# Designing a minibinder against a bacterial NYN domain

The target was a bacterial NYN domain-containing protein, of which this sequence may cover just one domain.

Target sequence: MPKIAIFVDVQNIYYTTKQAYAKQFNYRNFWQYVNYQGDIVIANAYAIHKGDDGQHKFQSALKHIGFNVKLKPYIQRSDGSAKGDWDVGITIDVLEAAQQVDKVILLSGDGDFDLLLQKVRDAYQVQTQVYGVPSLTANSLIDAADEFTPILQDMLF

The site was a largely helical surface, with aromatic and basic side chains bordered by loops. The 63-residue starting binder met it mainly with its second helix, supported by the first.

Starting binder: QSEKEKEFLEFLEEFLEVFEEFLEKFEKNENGEEIDEEDFDFFEFMMAQFLEEMQFMYEELQQ

Computed backbone of the complex, before any changes:
């Protein structure tokens, strides 16, 4: 069984599935599908919190599935835009895990990860896979991965 | 079996707490009180994940 590491950009998946489908990603169904294909040895979910008590309940559901949930504070700017970003943290964790696993799965459509996946593919004997909403996933990210799996209706609820 | 039943009941209690919080936010929104739309949508997201996990656990109990 291949060793699998999973890295979830929770905010990206939340907003892109909401925008494209008005639905939400089914993390339990995703876990079952991946766990059937390999041994999940790392599973990190990276989220932004707003200091809301409800955030703890979200963590409980994902933790019960099997994810290690990592949180950063949400910072709202004066123009109403939001700031909170895991790109560096995800990149560090992926580079460390790539030395220890057979496959890396990234859940994000953010093109900023294209160089990360190029490095992982070039430097290690690791298969890379991206899950993303097809219309909202950067082409450079799709090209950098060994496999792109479009997020479709059967993965949502 | 008994251990799985205990885990299910404990998770059900957490679900009910989240559900009560959701109902409170829903009532405030219906009454015209200002709430953060992202908070409301995020609670819907949490409820969906909780409900799916409970269904998975229930199906495990039936096996």
């Amino acid at each position: 069984m291949p060793k699998i590491a999973i890295f979830v950009d929770v905010q990206n998946i939340y907003y892109t599935t909401k925008q494209a489908y008005a639905k939400q990603f089914n993390y339990r169904n995703f876990w079952q599908y991946v766990n059937y294909q390999g041994d999940i040895v790392i599973a990190n979910a990276y989220a932004i919190h707003k200091g809301d008590d409800g955030q703890h309940k979200f963590q409980s559901a994902l933790k019960h599935i099997g994810f290690n949930v990592k949180l950063k504070p949400y910072i709202q700017r004066s123009d109403g835009s939001a700031k909170g970003d895991w790109d560096v943290g995800i990149t560090i964790d992926v580079l460390e895990a790539a030395q220890q696993v057979d496959k890396v799965i990234l859940l994000s459509g953010d093109g900023d990860f294209d160089l990360l996946l190029q490095k992982v593919r070039d430097a290690y004997q690791v298969q890379t896979q991206v899950y993303g909403v097809p219309s909202l996933t950067a082409n450079s990210l799709i090209d950098a991965a060994d496999e792109f799996t479009p997020i479709l209706q059967d993965m949502l609820f | 079996q008994s251990e799985k039943e205990k885990e299910f009941l404990e998770f059900l209690e957490e679900f009910l707490e989240v559900f009560e919080e959701f109902l409170e936010k829903f009532e405030k929104n219906e009454n015209g009180e200002e709430i953060d739309e992202e908070d409301f949508d995020f609670f819907e997201f949490m409820m969906a994940q909780f409900l799916e996990e409970m269904q998975f656990m229930y199906e495990e109990l039936q096996q």

All structures and contacts here were computed, and each mutation's effect came from comparing predicted complexes, with nothing measured. Every design was built on the current lead, initially the starting binder, and judged against it. Mutations always refer to the binder.

## Along the second helix

Phe43Met left an equally good binder by prediction, and the lead was unchanged. Phe43 had rested against target Gly54, while methionine found no lasting partner. Backbone hydrogen bonds from binder residues 41 and 42 to target Tyr14 also disappeared, apparently at little cost.

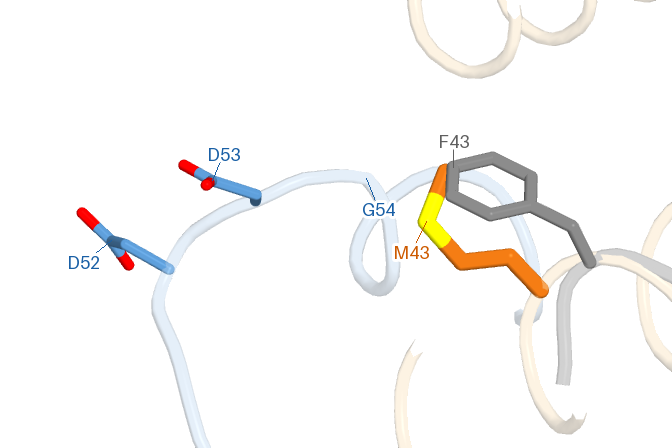
Phe43Met near target Asp52, Asp53 and Gly54, with the old side chain gray, the new one orange and target residues blue. Throughout, dashed lines are the polar contacts of just the one model drawn; a bond that most other predictions lack is treated as absent in the text.

The Glu38Val/Phe43Asn/Gln49Tyr/Glu52His mutant looked like a large step backward in the model and was dropped. It could not be placed reliably on the target. Binder Gln49 had hydrogen-bonded to the backbone of target Phe25 and Tyr27, and binder Glu52 to target Asn26. Disrupting these bonds may have mattered, but no mutation could be singled out.

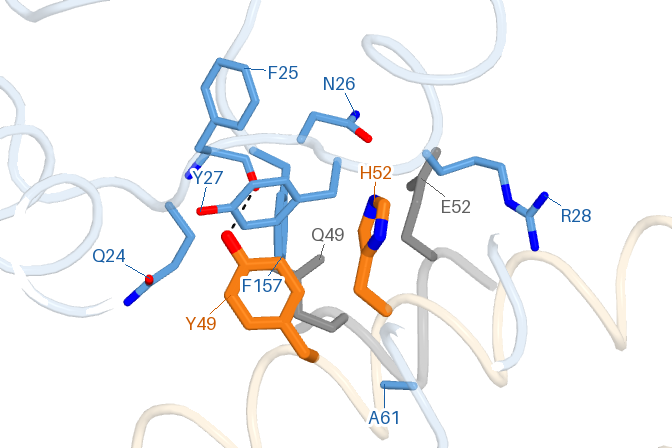
Gln49Tyr and Glu52His beside target Phe25, Asn26, Tyr27 and Arg28.

With Phe11Trp/Phe50His/Glu53Gln/Phe56Trp in place, predicted binding was far weaker than for the current lead, which was kept. The three phenylalanines had covered target Ala61, His64, Arg28 and their neighbors, and Glu53 had formed a salt bridge with that arginine. No trustworthy complex emerged to show which change did the damage.

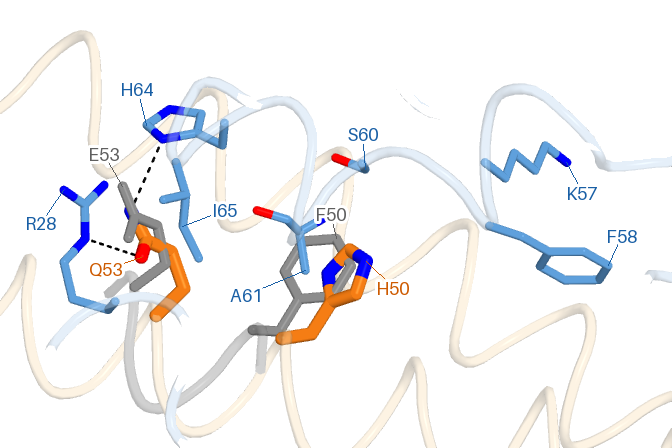
Phe50His and Glu53Gln with target Arg28, Lys57, Ala61 and His64.

Against the target, the Glu44Ser variant was predicted to perform on par with the current lead and was not adopted. Both side chains only grazed target Gln24, so the glutamate probably contributed little. Binder Asp41 again lost its backbone bond to target Tyr14 without evident penalty.

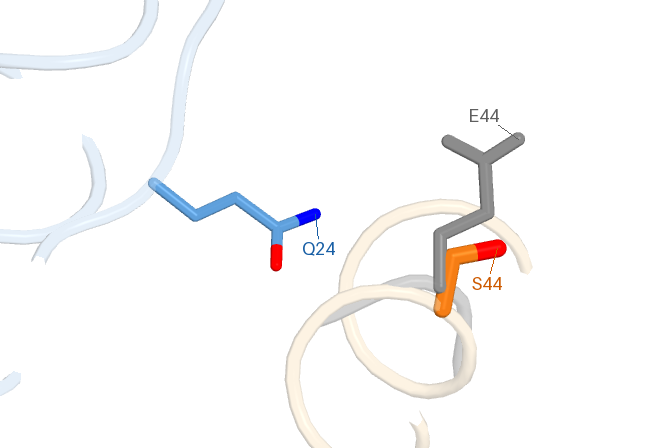
Glu44Ser next to target Gln24.

## The Tyr27 loop and the His64 helix

With Asp36Glu/Gln49Leu/Phe50Leu/Met57Phe in place, the modelled binder fell far short of the current lead and was set aside. Glu36 kept the salt bridge to target Lys50, and Phe57 still met target His64. Leu49 reached target Ala61 and Leu62 but could not hydrogen-bond to the loop backbone, while Leu50 lost target Lys57 and Ser60. Either loss could have contributed.

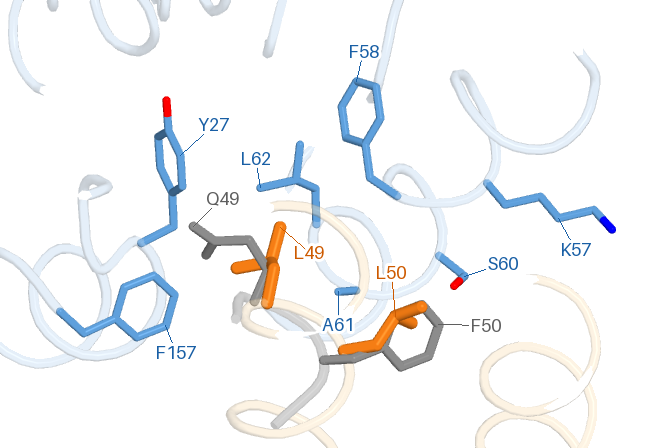
Gln49Leu and Phe50Leu among target Tyr27, Lys57, Ala61 and Leu62.

Asp36Asn/Asp39Glu/Gln49Tyr/Phe50Tyr left a much weaker predicted binder, with no dependable placement, and went no further. It removed the charge that had paired with target Lys50 and kept an acid where one had sat near target Asp52. Like two earlier designs that fell this far, it also replaced binder Gln49, which made that position a suspect.

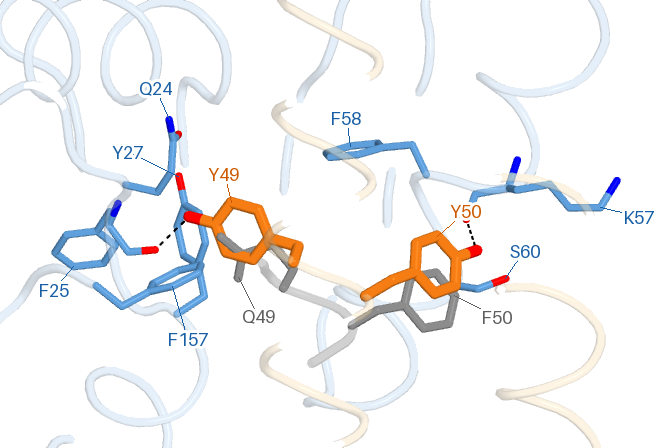
Gln49Tyr and Phe50Tyr with target Phe25, Tyr27, Lys57 and Ser60.

The Glu53Phe mutant looked like a severe setback in the prediction and was discarded. Glu53 had paired with target Arg28, hydrogen-bonded to target His64 and leaned against target Ile65. With phenylalanine, the binder's position became uncertain. A rigid ring lacking hydrogen-bonding groups probably could not serve these polar partners.

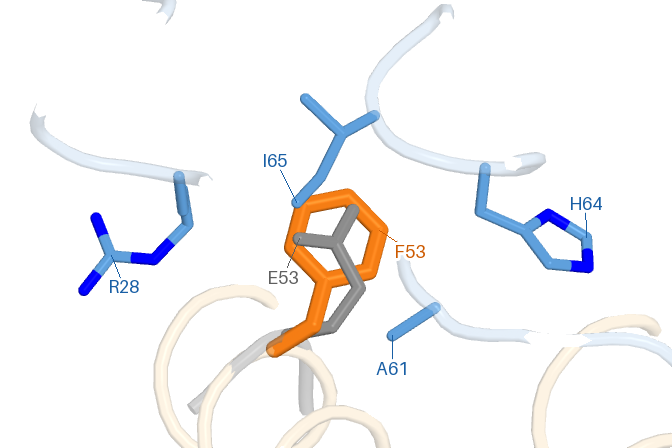
Glu53Phe beside target Arg28, His64 and Ile65.

## Around Gln24, Arg28 and Phe157

With Ala48Leu in place, predicted binding was stronger than for the current lead, and this design took over. Alanine had touched only target Phe157, whereas leucine reached target Gln24 as well. The larger nonpolar side chain plausibly filled space between them, outweighing a looser fit of binder Asp41 against target Lys18.

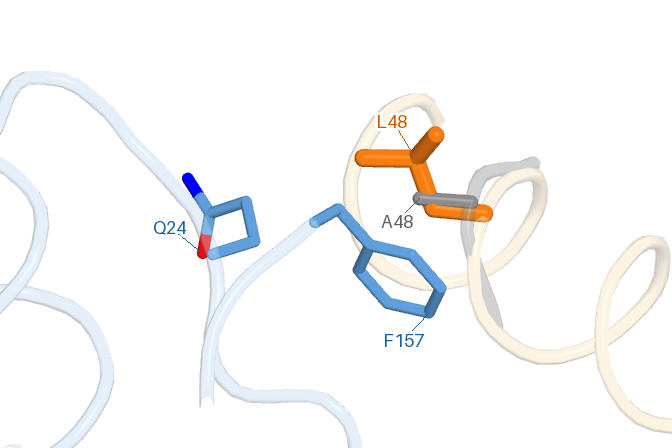
Ala48Leu between target Gln24 and Phe157.

Against the target, the Phe11Met/Glu52Asp/Glu53Asn/Phe56Met variant was predicted to perform far worse than the current lead, so the Ala48Leu binder stayed. Two aromatic rings were gone, and the shortened residues at 52 and 53 may have struggled to reach target Asn26, Arg28 and His64. The modelled complex was too uncertain to confirm this.

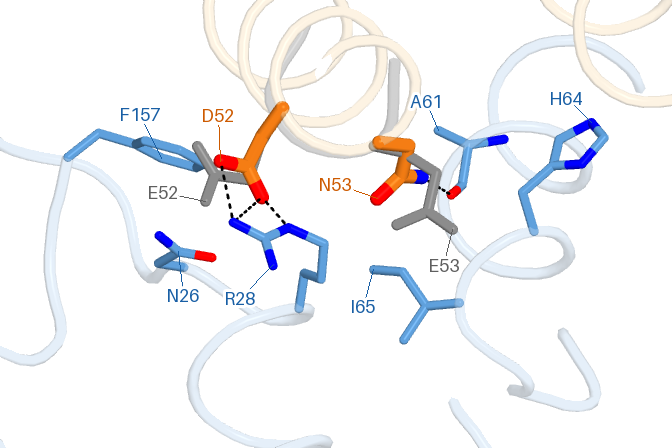
Glu52Asp and Glu53Asn near target Asn26, Arg28 and His64.

With Glu17Trp/Phe43Thr/Leu48Met/Glu52Tyr in place, the modelled binder appeared to underperform the current lead and was not kept. Trp17 lay against target Lys57 without the former salt bridge, and Thr43 made no stable contact. Met48 only skimmed target Gln24 and Phe157, while Tyr52 kept Phe157 but lost target Asn26 and Arg28. Binder Gln49 also traded its bond to the target Tyr27 backbone for one to Gln24, so the cost may have been shared.

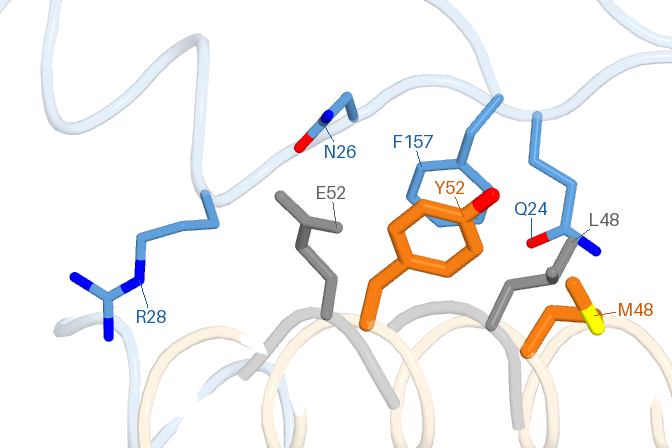
Leu48Met and Glu52Tyr with target Gln24, Asn26, Arg28 and Phe157.

Asp41Trp/Phe45Ser/Leu48Phe/Glu53Met left a far weaker binder by prediction and was abandoned. The model found no convincing way to seat it. The mutations removed acids that had paired with target Lys18 and Arg28, along with the Phe45 ring that had covered target Tyr14, Gln24 and Tyr27. Their separate effects were unknown.

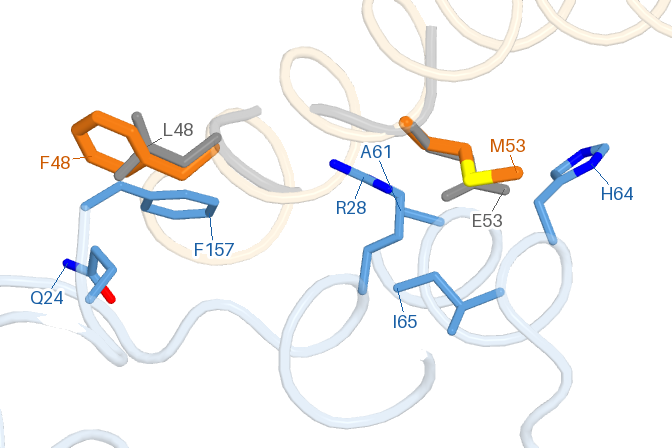
Leu48Phe and Glu53Met with target Gln24, Arg28, His64 and Phe157.

## The Lys57 face

The Phe50Tyr mutant looked like a wash in the model, and the lead held. The ring stayed against target Ala61, giving up target Ser60 but gaining a hydrogen bond to the target Lys57 backbone. Since tyrosine was tolerated alone, it was unlikely to explain the earlier combination that contained it.

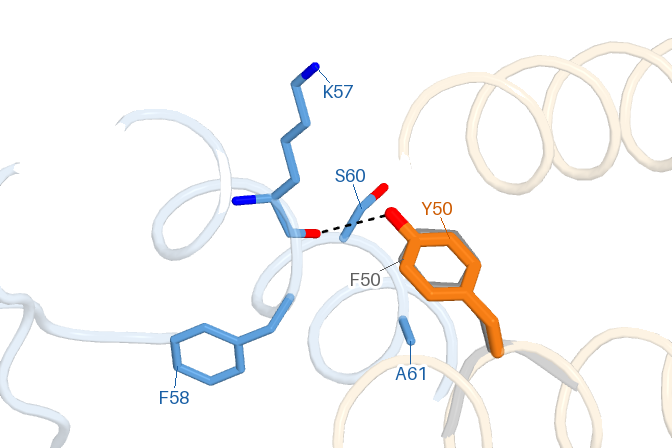
Phe50Tyr beside target Lys57, Ser60 and Ala61.

With Met46Ile in place, predicted binding was about the same as for the current lead, which remained. Isoleucine preserved the contact with target Phe58 and added target Gly54 and Lys57, while binder Glu52 lost its bond to target Asn26. Either nonpolar side chain seemed adequate here.

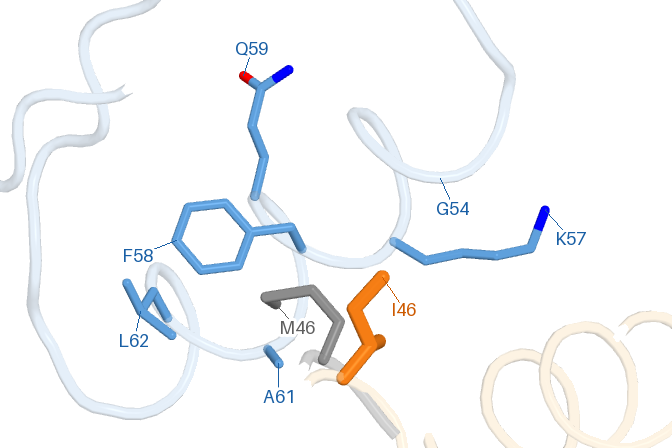
Met46Ile with target Gly54, Lys57 and Phe58.

Against the target, the Glu17Asp variant was computed to perform level with the current lead and was not taken forward. The shorter acid lost the salt bridge and scarcely reached target Lys57. That pairing was probably worth little, as is common for charges exposed to water.

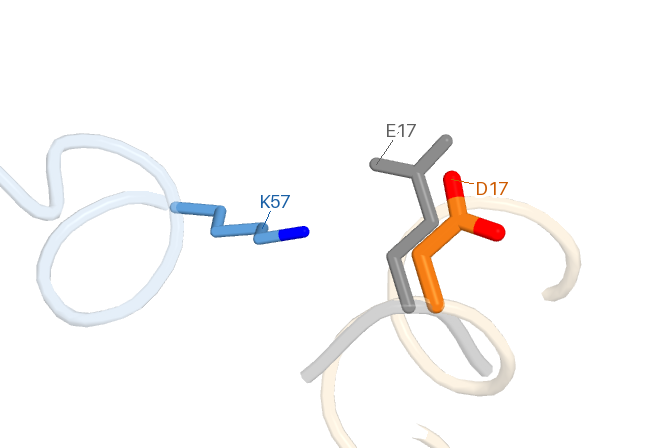
Glu17Asp next to target Lys57.

## The aromatic patch and its rim

With Asp41Leu/Leu48Phe/Glu52Tyr/Phe56Gln in place, the modelled binder fell well below the current lead and was dropped. The replaced residues had engaged target Lys18, Gln24, Asn26, Arg28, Gln32 and Phe157. New rings at 48 and 52 might have crowded Phe157, but there was no reliable complex to check.

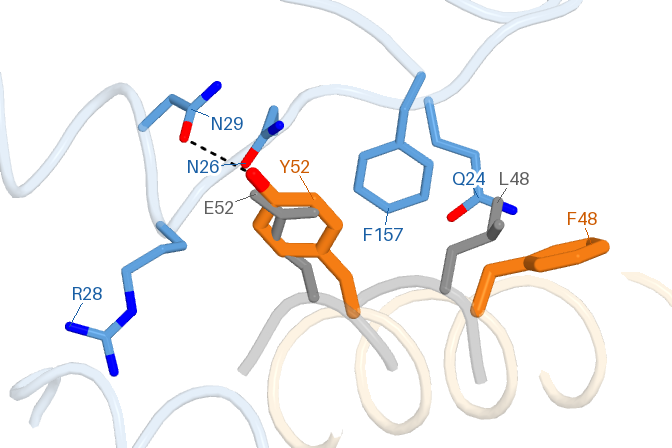
Leu48Phe and Glu52Tyr around target Gln24, Asn26 and Phe157.

Gln49Phe left a far weaker predicted binder and was rejected. The ring touched more of the target, including Phe58, Ala61, Leu62 and Ile65, but lost the hydrogen bonds to the Phe25 and Tyr27 backbone. Binder Phe45, Leu48 and Glu53 each lost a contact too. Burying backbone groups without a partner is costly, which could explain why every design with phenylalanine, leucine or tyrosine here fared badly.

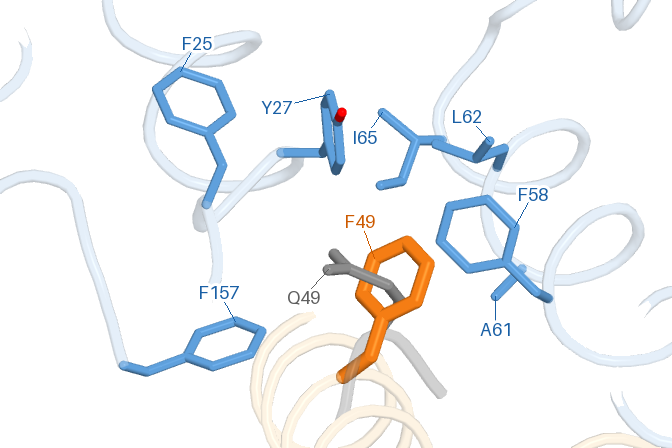
Gln49Phe among target Phe25, Tyr27, Phe58, Leu62 and Ile65.

The Phe42Trp mutant looked like an improvement in the model and became the current lead. Tryptophan kept the contacts with target Tyr14 and Phe58, extended to target Gln11 and Gln55, and made a backbone hydrogen bond to Tyr14. Its broader ring probably covered this aromatic patch more fully.

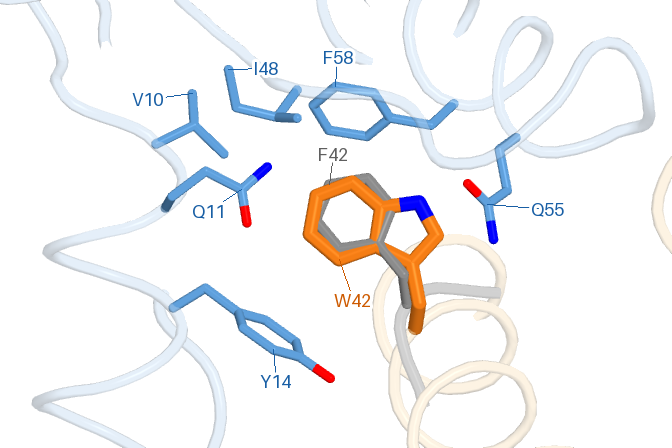
Phe42Trp with target Gln11, Tyr14, Gln55 and Phe58.

With Lys25Leu/Met46Ile/Glu52Gly/Glu53Gln in place, predicted binding was stronger than for the current lead, and all four mutations were carried forward. Position 25 stayed off the interface, Ile46 lay against target Lys57 and Phe58, and Gly52 gave up most of the glutamate's contacts. Gln53 replaced the salt bridge to target Arg28 with a hydrogen bond and also bonded to the target His64 backbone. Binder Glu14 gained a bond to His64 as well. No single mutation could be credited, although Met46Ile alone had been neutral on an earlier lead.

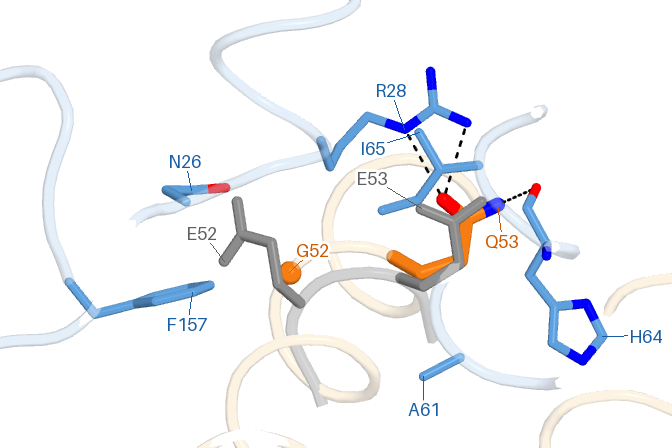
Glu52Gly and Glu53Gln near target Asn26, Arg28, His64 and Ile65.

Against the target, the Phe56Tyr variant was predicted to perform on par with the current lead, which was retained. Both rings lay against target Arg28 and Gln32, and the hydroxyl added no new interaction.

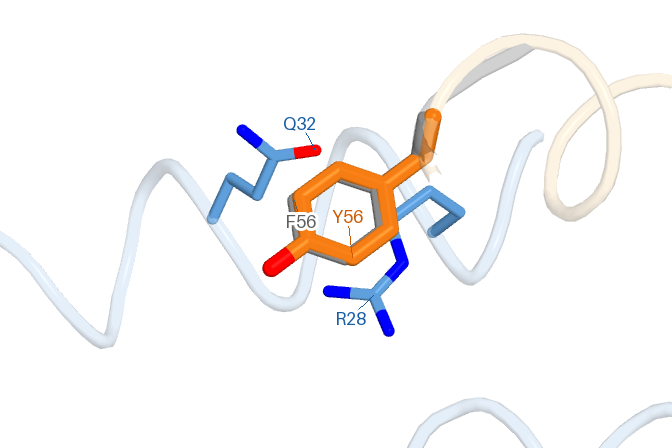
Phe56Tyr beside target Arg28 and Gln32.

## What the target wants from a binder

The best design carried Lys25Leu/Phe42Trp/Met46Ile/Ala48Leu/Glu52Gly/Glu53Gln. It had a confidently modelled interface and was predicted to bind far better than the starting binder.

Final binder: QSEKEKEFLEFLEEFLEVFEEFLELFEKNENGEEIDEEDFDWFEFIMLQFLGQMQFMYEELQQ

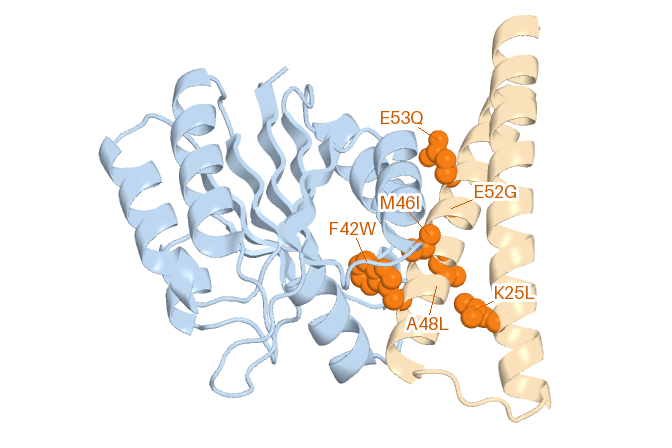
The whole final complex, with the target pale blue, the binder pale orange and side chains that differ from the start as orange spheres.

The predictions favored a largely nonpolar second helix with two polar anchors. Binder position 49 wanted glutamine, bonded to the backbone of target Phe25 and Tyr27. Position 53 suited a long polar side chain, glutamate or glutamine, reaching target Arg28 and His64, and the charge appeared optional.

Around these anchors, the models favored tryptophan at binder position 42 against target Tyr14 and Phe58, and leucine at 48 between target Gln24 and Phe157. Methionine or isoleucine served at 46, and phenylalanine or tyrosine at 50 and 56. Binder Phe45 sat centrally, though it was never changed alone. Positions 17, 43 and 44 each tolerated a substitution, and the best design managed without a side chain at 52.

The predictions argued most clearly against replacing either polar anchor with a bulky hydrophobic residue, even when, as at position 49, it touched more of the target.